The target was a DNA alkylation repair enzyme from Streptococcus.

Target sequence: MSLADLLEELEAAKDLEKAGPMEAYMRNQFPFLGIVAPERNALYKKYFPSAKKAKVIDWAFVETCWEKEPREYQYVAANYLKAMQSYLTESDLPNLSVWS

Starting nanobody, numbered sequentially along the chain: QVQLVESGGGSVQAGGSLRLSCVASGDFSSYIILGWFRQAPGKEREGVAALIVAIGSTYYADSVKGRFTVSLDNAKNTVYLQMNSLKPEDTALYYCAALVVEGDDDDDVDARIYWGQGTQVTVSA

Predicted structure:
């Protein structure tokens, strides 16, 4: 199961009826897919075991999530980094361009 | 809200030393990476040194290896950059930066990059 498949699954789970209230709750600062935390957690938890076996950070995945406008992608990137933080090494730090 | 405040910049002759400090709001429990960046006039901002909080590993740009040391003082919520054997090409505005992940797994978790205001380092020949 690849992280690219996770991105496709997130897009497929879009729920415009839930997106509106979520956007209003955040004062319309961000667009949303409409995927609440319990549903979002159930989606990404299937993918992270395979990501952990690689023991390397997929910065292309993180950067893709940060470039997307819907807020849920940023939440999933944060979940990923938190889950993978023990696998960070000095070789990951030259990817500092994703810091901006 | 994370706040980072740099200090310790100044003017020094080549071969001299300076120690930069970056005081962070709160403790480091949510911090993933703490780092130092710099931007010289007319150049792009570049990474200088960084520290991975969970494991204590450090990274240095090739141009500063052996001369600069990044370190952490948890009791003071402060990250340091010790700069030795300074060269004119080290002249820049130095920024503290942090990658911070906030929130519980049961709720929304967010990753943010925070930047300090910068502190000037000037190294004269």
């Amino acid at each position: 199961m690849s992280l690219a498949d996770l991105l496709e699954e997130l897009e497929a789970a879009k729920d415009l009826e839930k997106a509106g209230p979520m956007e209003a709750y955040m004062r319309n600062q961000f667009p949303f897919l409409g995927i609440v935390a319990p549903e979002r957690n159930a989606l990404y938890k299937k993918y992270f075991p395979s990501a952990k076996k690689a023991k390397v950070i997929d910065w292309a995945f993180v950067e893709t999530c940060w470039e997307k406008e819907p807020r849920e992608y940023q939440y999933v990137a944060a979940n990923y980094l938190k889950a993978m933080q023990s696998y960070l090494t000095e070789s990951d730090l030259p990817n500092l361009s994703v810091w901006s | 809200q994370v706040q980072l405040v740099e200090s310790g910049g100044g003017s020094v002759q080549a071969g001299g030393s300076l120690r930069l400090s970056c005081v962070a709001s709160g403790d480091f429990s949510s911090y993933i990476i703490l780092g130092w960046f710099r931007q010289a006039p007319g150049k792009e901002r570049e990474g200088v040194a960084a520290l991975i909080v969970a494991i204590g590993s450090t990274y240095y740009a090739d141009s500063v290896k052996g001369r600069f040391t990044v370190s952490l003082d948890n009791a003071k919520n402060t990250v340091y950059l010790q700069m030795n054997s300074l060269k004119p090409e080290d002249t820049a505005l130095y920024y503290c930066a942090a990658l911070v992940v906030e929130g519980d797994d049961d709720d929304d978790v967010d990753a943010r990059i925070y930047w300090g205001q910068g502190t000037q380092v000037t190294v004269s020949a």

Every structure and binding outcome here came from prediction, not measurement.

## Trial 1: Positions 97, 104 and 105

Ala97→Ser + Asp104→Gly + Asp105→Thr, all in the binder's CDR3 loop, gave a predicted loss, so the starting design remained the incumbent. Asp105 had formed a salt bridge with target Lys82 and a backbone hydrogen bond to target Asn41, and threonine kept neither. The other two positions had only grazed the target, making the missing charge pair a plausible, though unisolated, cause.

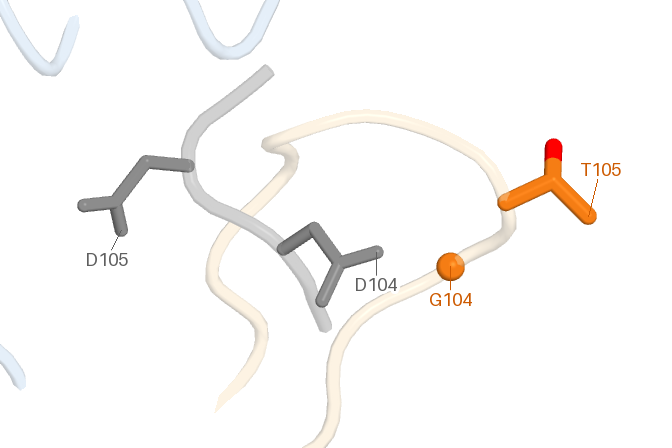
Asp105→Thr + Asp104→Gly are shown with the old binder laid onto the new pose, old side chains gray and new ones orange; target residues, blue elsewhere, are too distant to appear. Each close-up shows one of several predicted models, with close polar atoms joined by dashes; a bond that most other predictions lack is treated as absent in the text.

## Trial 2: Positions 57, 108 and 109

Ser57→Tyr + Asp108→Arg + Val109→Asn underperformed in silico. In CDR3, Asp108 had paired with target Arg40 and rested against Tyr75; arginine, perhaps repelled by Arg40, lay against target Tyr25 instead. Asn109 gave up valine's contact with target Ala78, and binder Asp105 lost both its polar interactions. Tyr57, in CDR2, found no lasting partner.

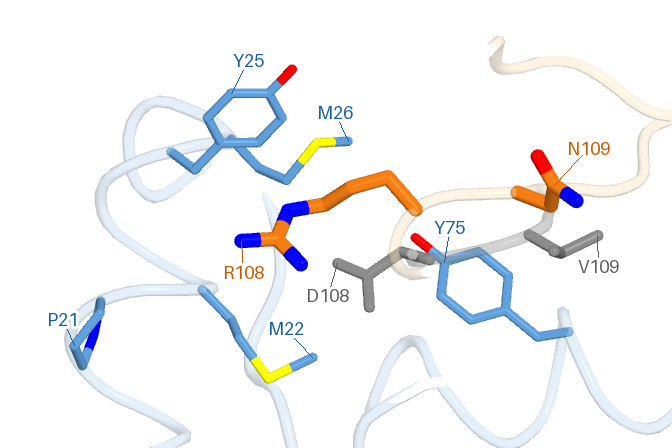
Asp108→Arg + Val109→Asn, with the old binder laid onto the new pose, near target Pro21, Met22, Tyr25, Met26 and Tyr75.

## Trial 3: Positions 55, 103 and 107

Ile55→Leu + Gly103→Ile + Asp107→Gly produced a large predicted loss. The binder could not be placed reliably, so there were no new contacts to interpret. Gly103 had made a backbone hydrogen bond to target Lys82, and a branched side chain may have disfavored that CDR3 conformation.

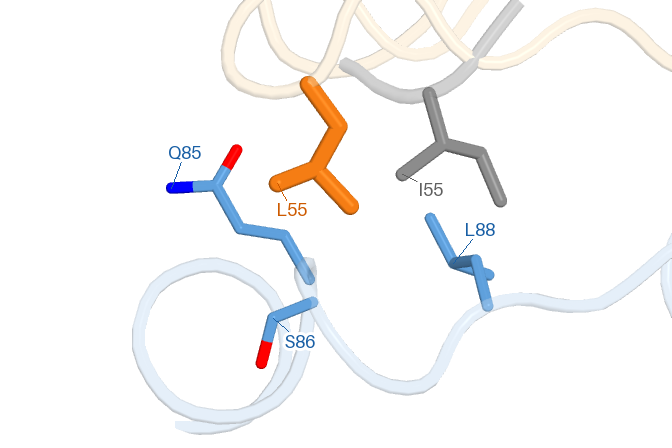
Ile55→Leu beside target Gln85, Ser86 and Leu88.

## Trial 4: Positions 32, 101 and 109

With Ile32→Leu + Val101→Phe + Val109→Leu, the modelled interface improved, and this design became the incumbent. In CDR3, Phe101 kept valine's contact with target Lys82 and added Leu81, while Leu109 extended from target Ala78 to Asn79 and Lys82. In CDR1, position 32 switched from target Gln85 to Leu88.

Larger hydrophobic side chains apparently covered this target helix more fully, although no substitution could be credited alone. The gain came despite the loss of binder Asp108's salt bridge to target Arg40, which now hydrogen-bonded to the backbone of binder Asp107.

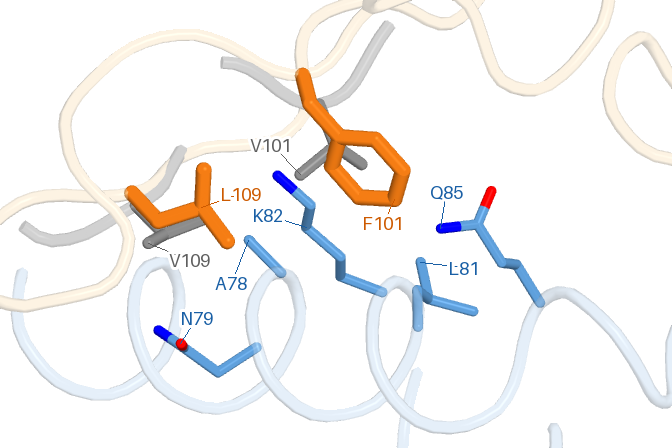
Val109→Leu + Val101→Phe with target Ala78, Asn79, Leu81, Lys82 and Gln85.

## Trial 5: Positions 52, 59 and 98

Ile52→Arg + Tyr59→Lys + Ala98→Ser was predicted to bind far worse than the new incumbent. In CDR2, Ile52 and Tyr59 had together covered target Leu88, Thr89, Leu93 and Pro94. Both new basic residues reached target Glu90 without forming a salt bridge. The binder shifted, and its Ile33, Phe37 and Ala97 came off target Trp99, suggesting that the charges were a poor exchange for hydrophobic burial.

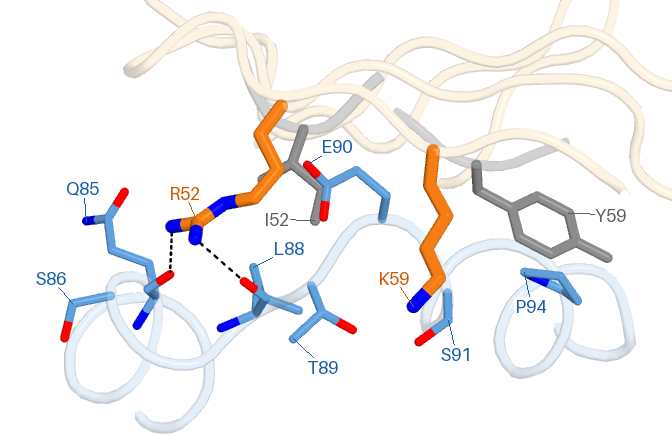
Ile52→Arg + Tyr59→Lys among target residues including Leu88, Thr89, Glu90 and Pro94.

## Trial 6: Positions 35, 59 and 97

The predicted effect of Gly35→Gln + Tyr59→Arg + Ala97→Leu was strongly negative. No trustworthy arrangement of the complex emerged. The small Gly35 and Ala97 had both sat near target Trp99, so enlarging them may have crowded it, while arginine removed the ring that had covered target Leu93 and Pro94.

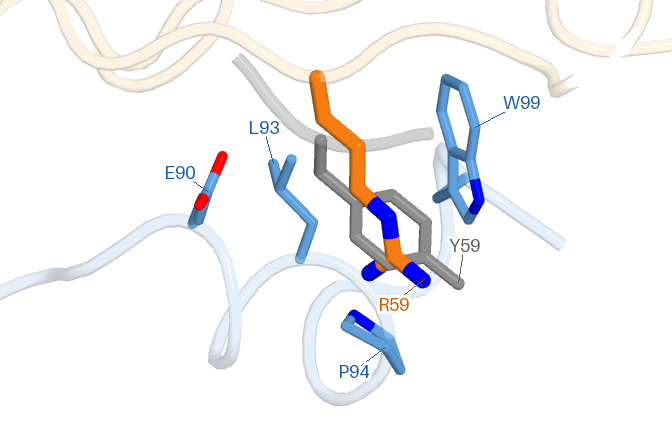
Tyr59→Arg with target Glu90, Leu93, Pro94 and Trp99.

## Trial 7: Position 55

Ile55→Ser outperformed the incumbent in silico and was carried forward. This CDR2 isoleucine had only brushed target Leu88, and serine made no persistent contact, but binder Leu99 now settled against target Trp99. A small polar residue may have suited a site where a hydrophobic one buried little, though the local contacts did not establish why.

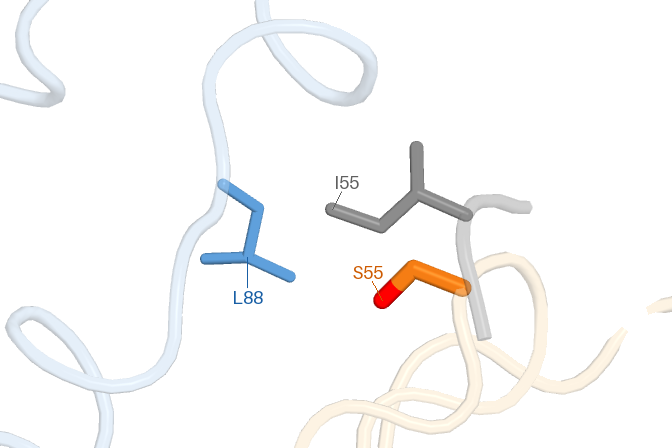
Ile55→Ser next to target Leu88.

## Trial 8: Positions 33, 59 and 111

With Ile33→Leu + Tyr59→Ser + Ala111→Gly, the modelled interface deteriorated sharply. In CDR1, Leu33 kept the same target partners: Leu88, Leu93 and Trp99. Ser59, however, exchanged target Pro94 for Glu90, Gly111 scarcely reached target Ala78, and binder Leu99 left target Trp66 and Trp99. Trimming two side chains probably cost nonpolar contact.

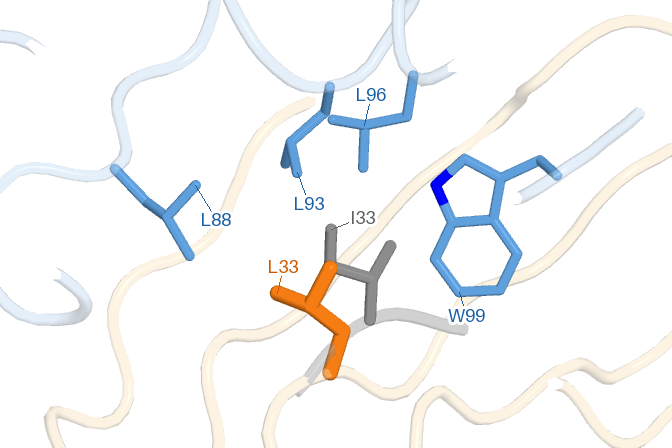
Ile33→Leu with target Leu88, Leu93, Leu96 and Trp99.

## Trial 9: Position 113

Ile113→Asp alone brought a large predicted loss. This CDR3 isoleucine had lain against target Trp66 and Trp99, whereas aspartate met only target Val98. Binder Leu99 and Trp115 also lost contacts with those tryptophans. In this incumbent, a carboxylate seemed a poor replacement for hydrocarbon against aromatic rings.

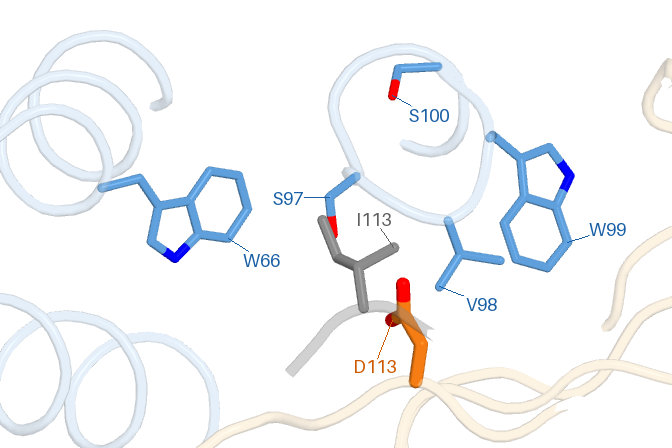
Ile113→Asp with target Trp66, Ser97, Val98, Trp99 and Ser100.

## Trial 10: Positions 51, 59 and 106

Leu51→Ile + Tyr59→Glu + Asp106→Thr underperformed badly in silico. Position 51 stayed marginal, and Thr106 lost the backbone hydrogen bond to target Asn41. Glu59 still contacted target Leu93 and Pro94, but placing a negative charge on that nonpolar patch, near target Glu90, may have been costly.

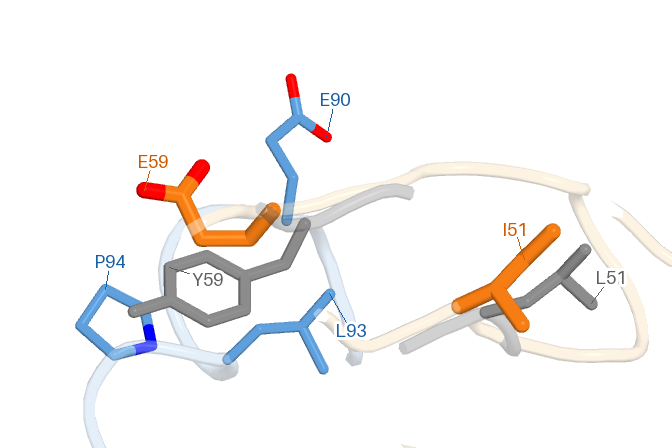
Tyr59→Glu + Leu51→Ile beside target Glu90, Leu93 and Pro94.

## Trial 11: Positions 59, 107 and 109

Tyr59→Phe + Asp107→Ser + Leu109→Ile was predicted to bind much worse. Phe59 retained tyrosine's partners, and Ser107 kept the backbone hydrogen bond to target Arg40. Ile109 no longer reached target Asn79, and binder Asp105 and Asp106 lost their links to target Lys82 and Asn41. A rearranged CDR3 may have been responsible, even though its Asp108 regained the salt bridge to target Arg40.

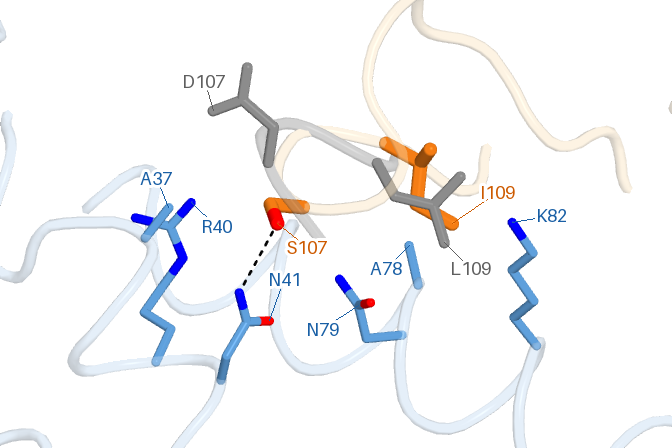
Leu109→Ile + Asp107→Ser with target Ala37, Arg40, Asn41, Ala78, Asn79 and Lys82.

## Trial 12: Positions 33, 105 and 113

For Ile33→Val + Asp105→Ala + Ile113→Pro, the predicted effect was negative. The shorter Val33 lost target Leu88, Ala105 could not pair with target Lys82, and Pro113 left target Trp66 and Trp99. The binder moved and found new contacts through CDR1 and CDR2, apparently without fully compensating.

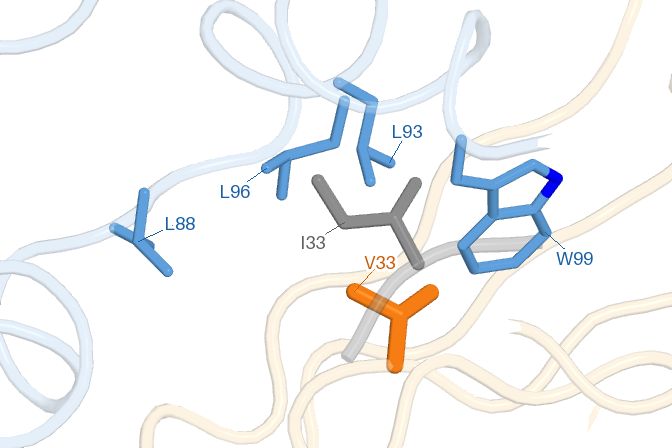
Ile33→Val with target Leu88, Leu93, Leu96 and Trp99.

## Trial 13: Position 57

Ser57→Ala left predicted binding essentially unchanged and was not kept. Both residues merely skimmed target Glu90, so this CDR2 hydroxyl seemed to contribute little in the incumbent.

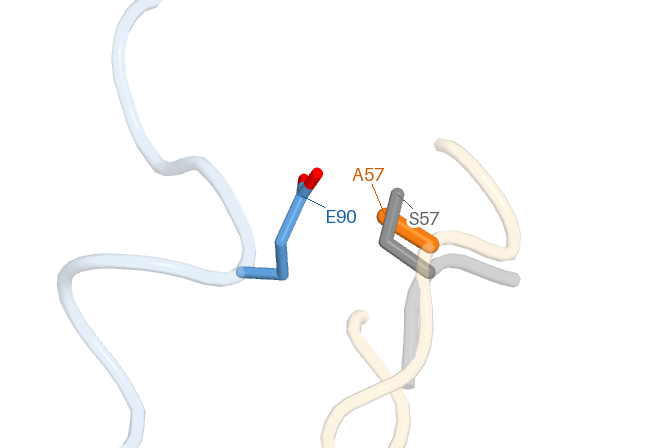
Ser57→Ala beside target Glu90.

## Trial 14: Position 106

Asp106→His performed about as well as the incumbent in silico, without replacing it. The hydrogen bond to target Asn41 survived. It ran through the binder's backbone, which probably explained why such a different side chain was tolerated, although the design containing Thr106 had lost it.

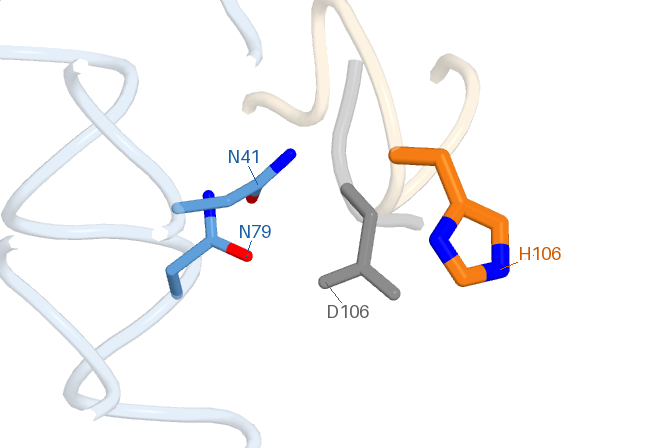
Asp106→His near target Asn41 and Asn79.

## Trial 15: Positions 59, 101 and 109

A large predicted loss followed Tyr59→Val + Phe101→Val + Leu109→Phe. Val59 lost target Pro94, Val101 traded target Leu81 for Ala78, and Phe109 held only target Asn79. The binder repositioned, and its Asp105 salt bridge broke. Bulk was evidently not enough along this helix; its shape and placement seemed to matter.

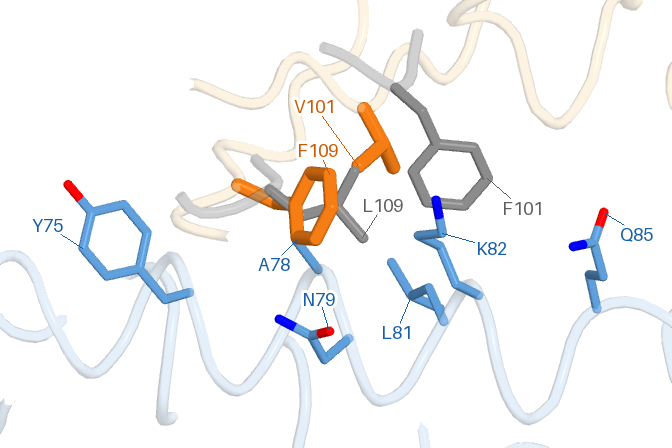
Leu109→Phe + Phe101→Val with target Tyr75, Ala78, Asn79, Leu81, Lys82 and Gln85.

## Trial 16: Positions 105, 110 and 113

With Asp105→Gly + Asp110→Gly + Ile113→Leu, the modelled interface deteriorated greatly. The glycines removed salt bridges to target Lys82 and Arg71 and may also have loosened CDR3. Leu113 kept target Trp99 but exchanged Trp66 for Ser100, and as the binder shifted, its Phe37 and Ala97 lost target Trp99.

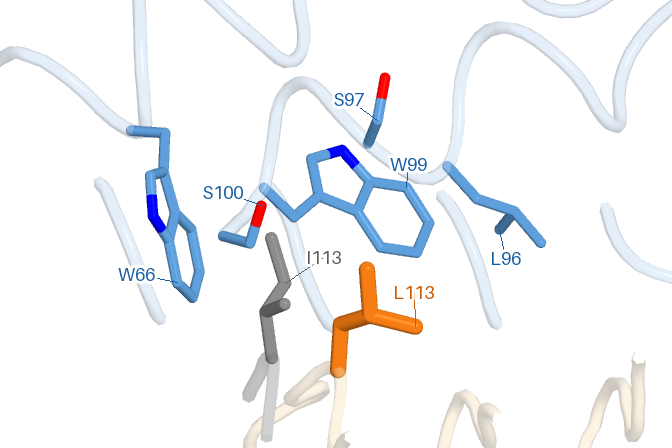
Ile113→Leu with target Trp66, Leu96, Ser97, Trp99 and Ser100.

## Trial 17: Positions 52, 110 and 113

Ile52→Ala + Asp110→Ile + Ile113→Asp gave a predicted gain and became the incumbent. Ile110 replaced the salt bridge to target Arg71 with nonpolar contact against target Tyr75. Ala52 retained only target Leu88, and Asp113 had no stable partner. Meanwhile, binder Leu32 gained target Leu81 and Gln85, binder Ala54 also reached Gln85, and binder Leu99 left the two target tryptophans.

Ile113→Asp had been strongly unfavorable alone, so its companions made the difference. Perhaps the smaller Ala52 let neighboring residues approach the helix while Ile110 supplied a new anchor, but their contributions were not separated.

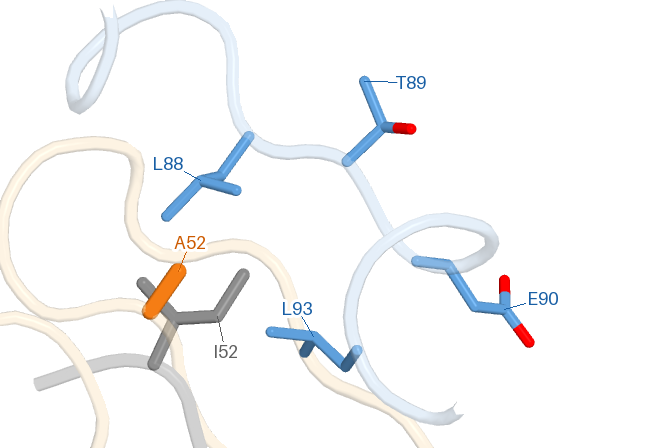
Ile52→Ala with target Leu88, Thr89, Glu90 and Leu93.

## Trial 18: Position 30

The predicted effect of Ser30→Asp was roughly neutral, and the incumbent stood. This CDR1 serine had made no lasting contact, and aspartate only grazed target Lys82, forming no salt bridge.

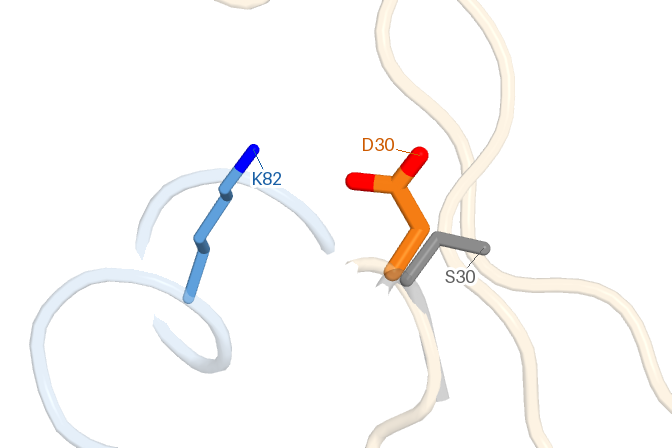
Ser30→Asp near target Lys82.

## What the predictions favored

The overall best design came from trial 17 and was predicted to bind far better than the start, with a confidently modelled interface. It carried Ile32→Leu + Ile52→Ala + Ile55→Ser + Val101→Phe + Val109→Leu + Asp110→Ile + Ile113→Asp.

Final sequence: QVQLVESGGGSVQAGGSLRLSCVASGDFSSYLILGWFRQAPGKEREGVAALAVASGSTYYADSVKGRFTVSLDNAKNTVYLQMNSLKPEDTALYYCAALVFEGDDDDDLIARDYWGQGTQVTVSA

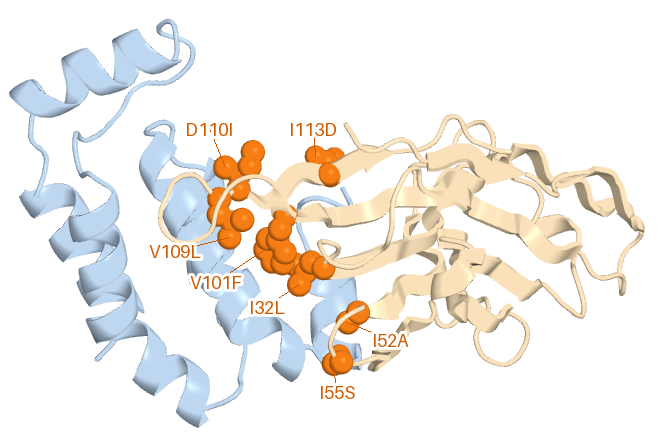
The whole final complex, with the target pale blue, the binder pale orange and side chains differing from the start as orange spheres.

The predictions favored hydrophobic coverage of the target from Tyr75 to Leu88, supplied by binder Leu32, Phe101, Leu109 and Ile110, although these arrived only in combinations. Beside them, an acidic residue at binder position 105 paired with target Lys82, and every trial replacing it underperformed. Binder positions 106 and 107 held target Asn41 and Arg40 through their backbones.

A second patch, around target Leu93, Pro94 and Trp99, was covered by binder Ile33, Phe37 and Tyr59 and the small Ala50 and Ala97. Every design replacing Tyr59, even with phenylalanine, showed a large predicted loss, though always alongside other substitutions. Nearby, small CDR2 residues were favored: Ala52 touched target Leu88, and Ser55 and Ser57 hydrogen-bonded to its backbone. Framework Lys65 paired with target Glu90.

The predictions argued, mostly through combined substitutions, against charges at binder positions 52 and 59, bulk at 35, 97 and 103, and arginine at 108. They also argued against giving up Ile113 on its own, as aspartate there was accommodated only alongside Ala52 and Ile110.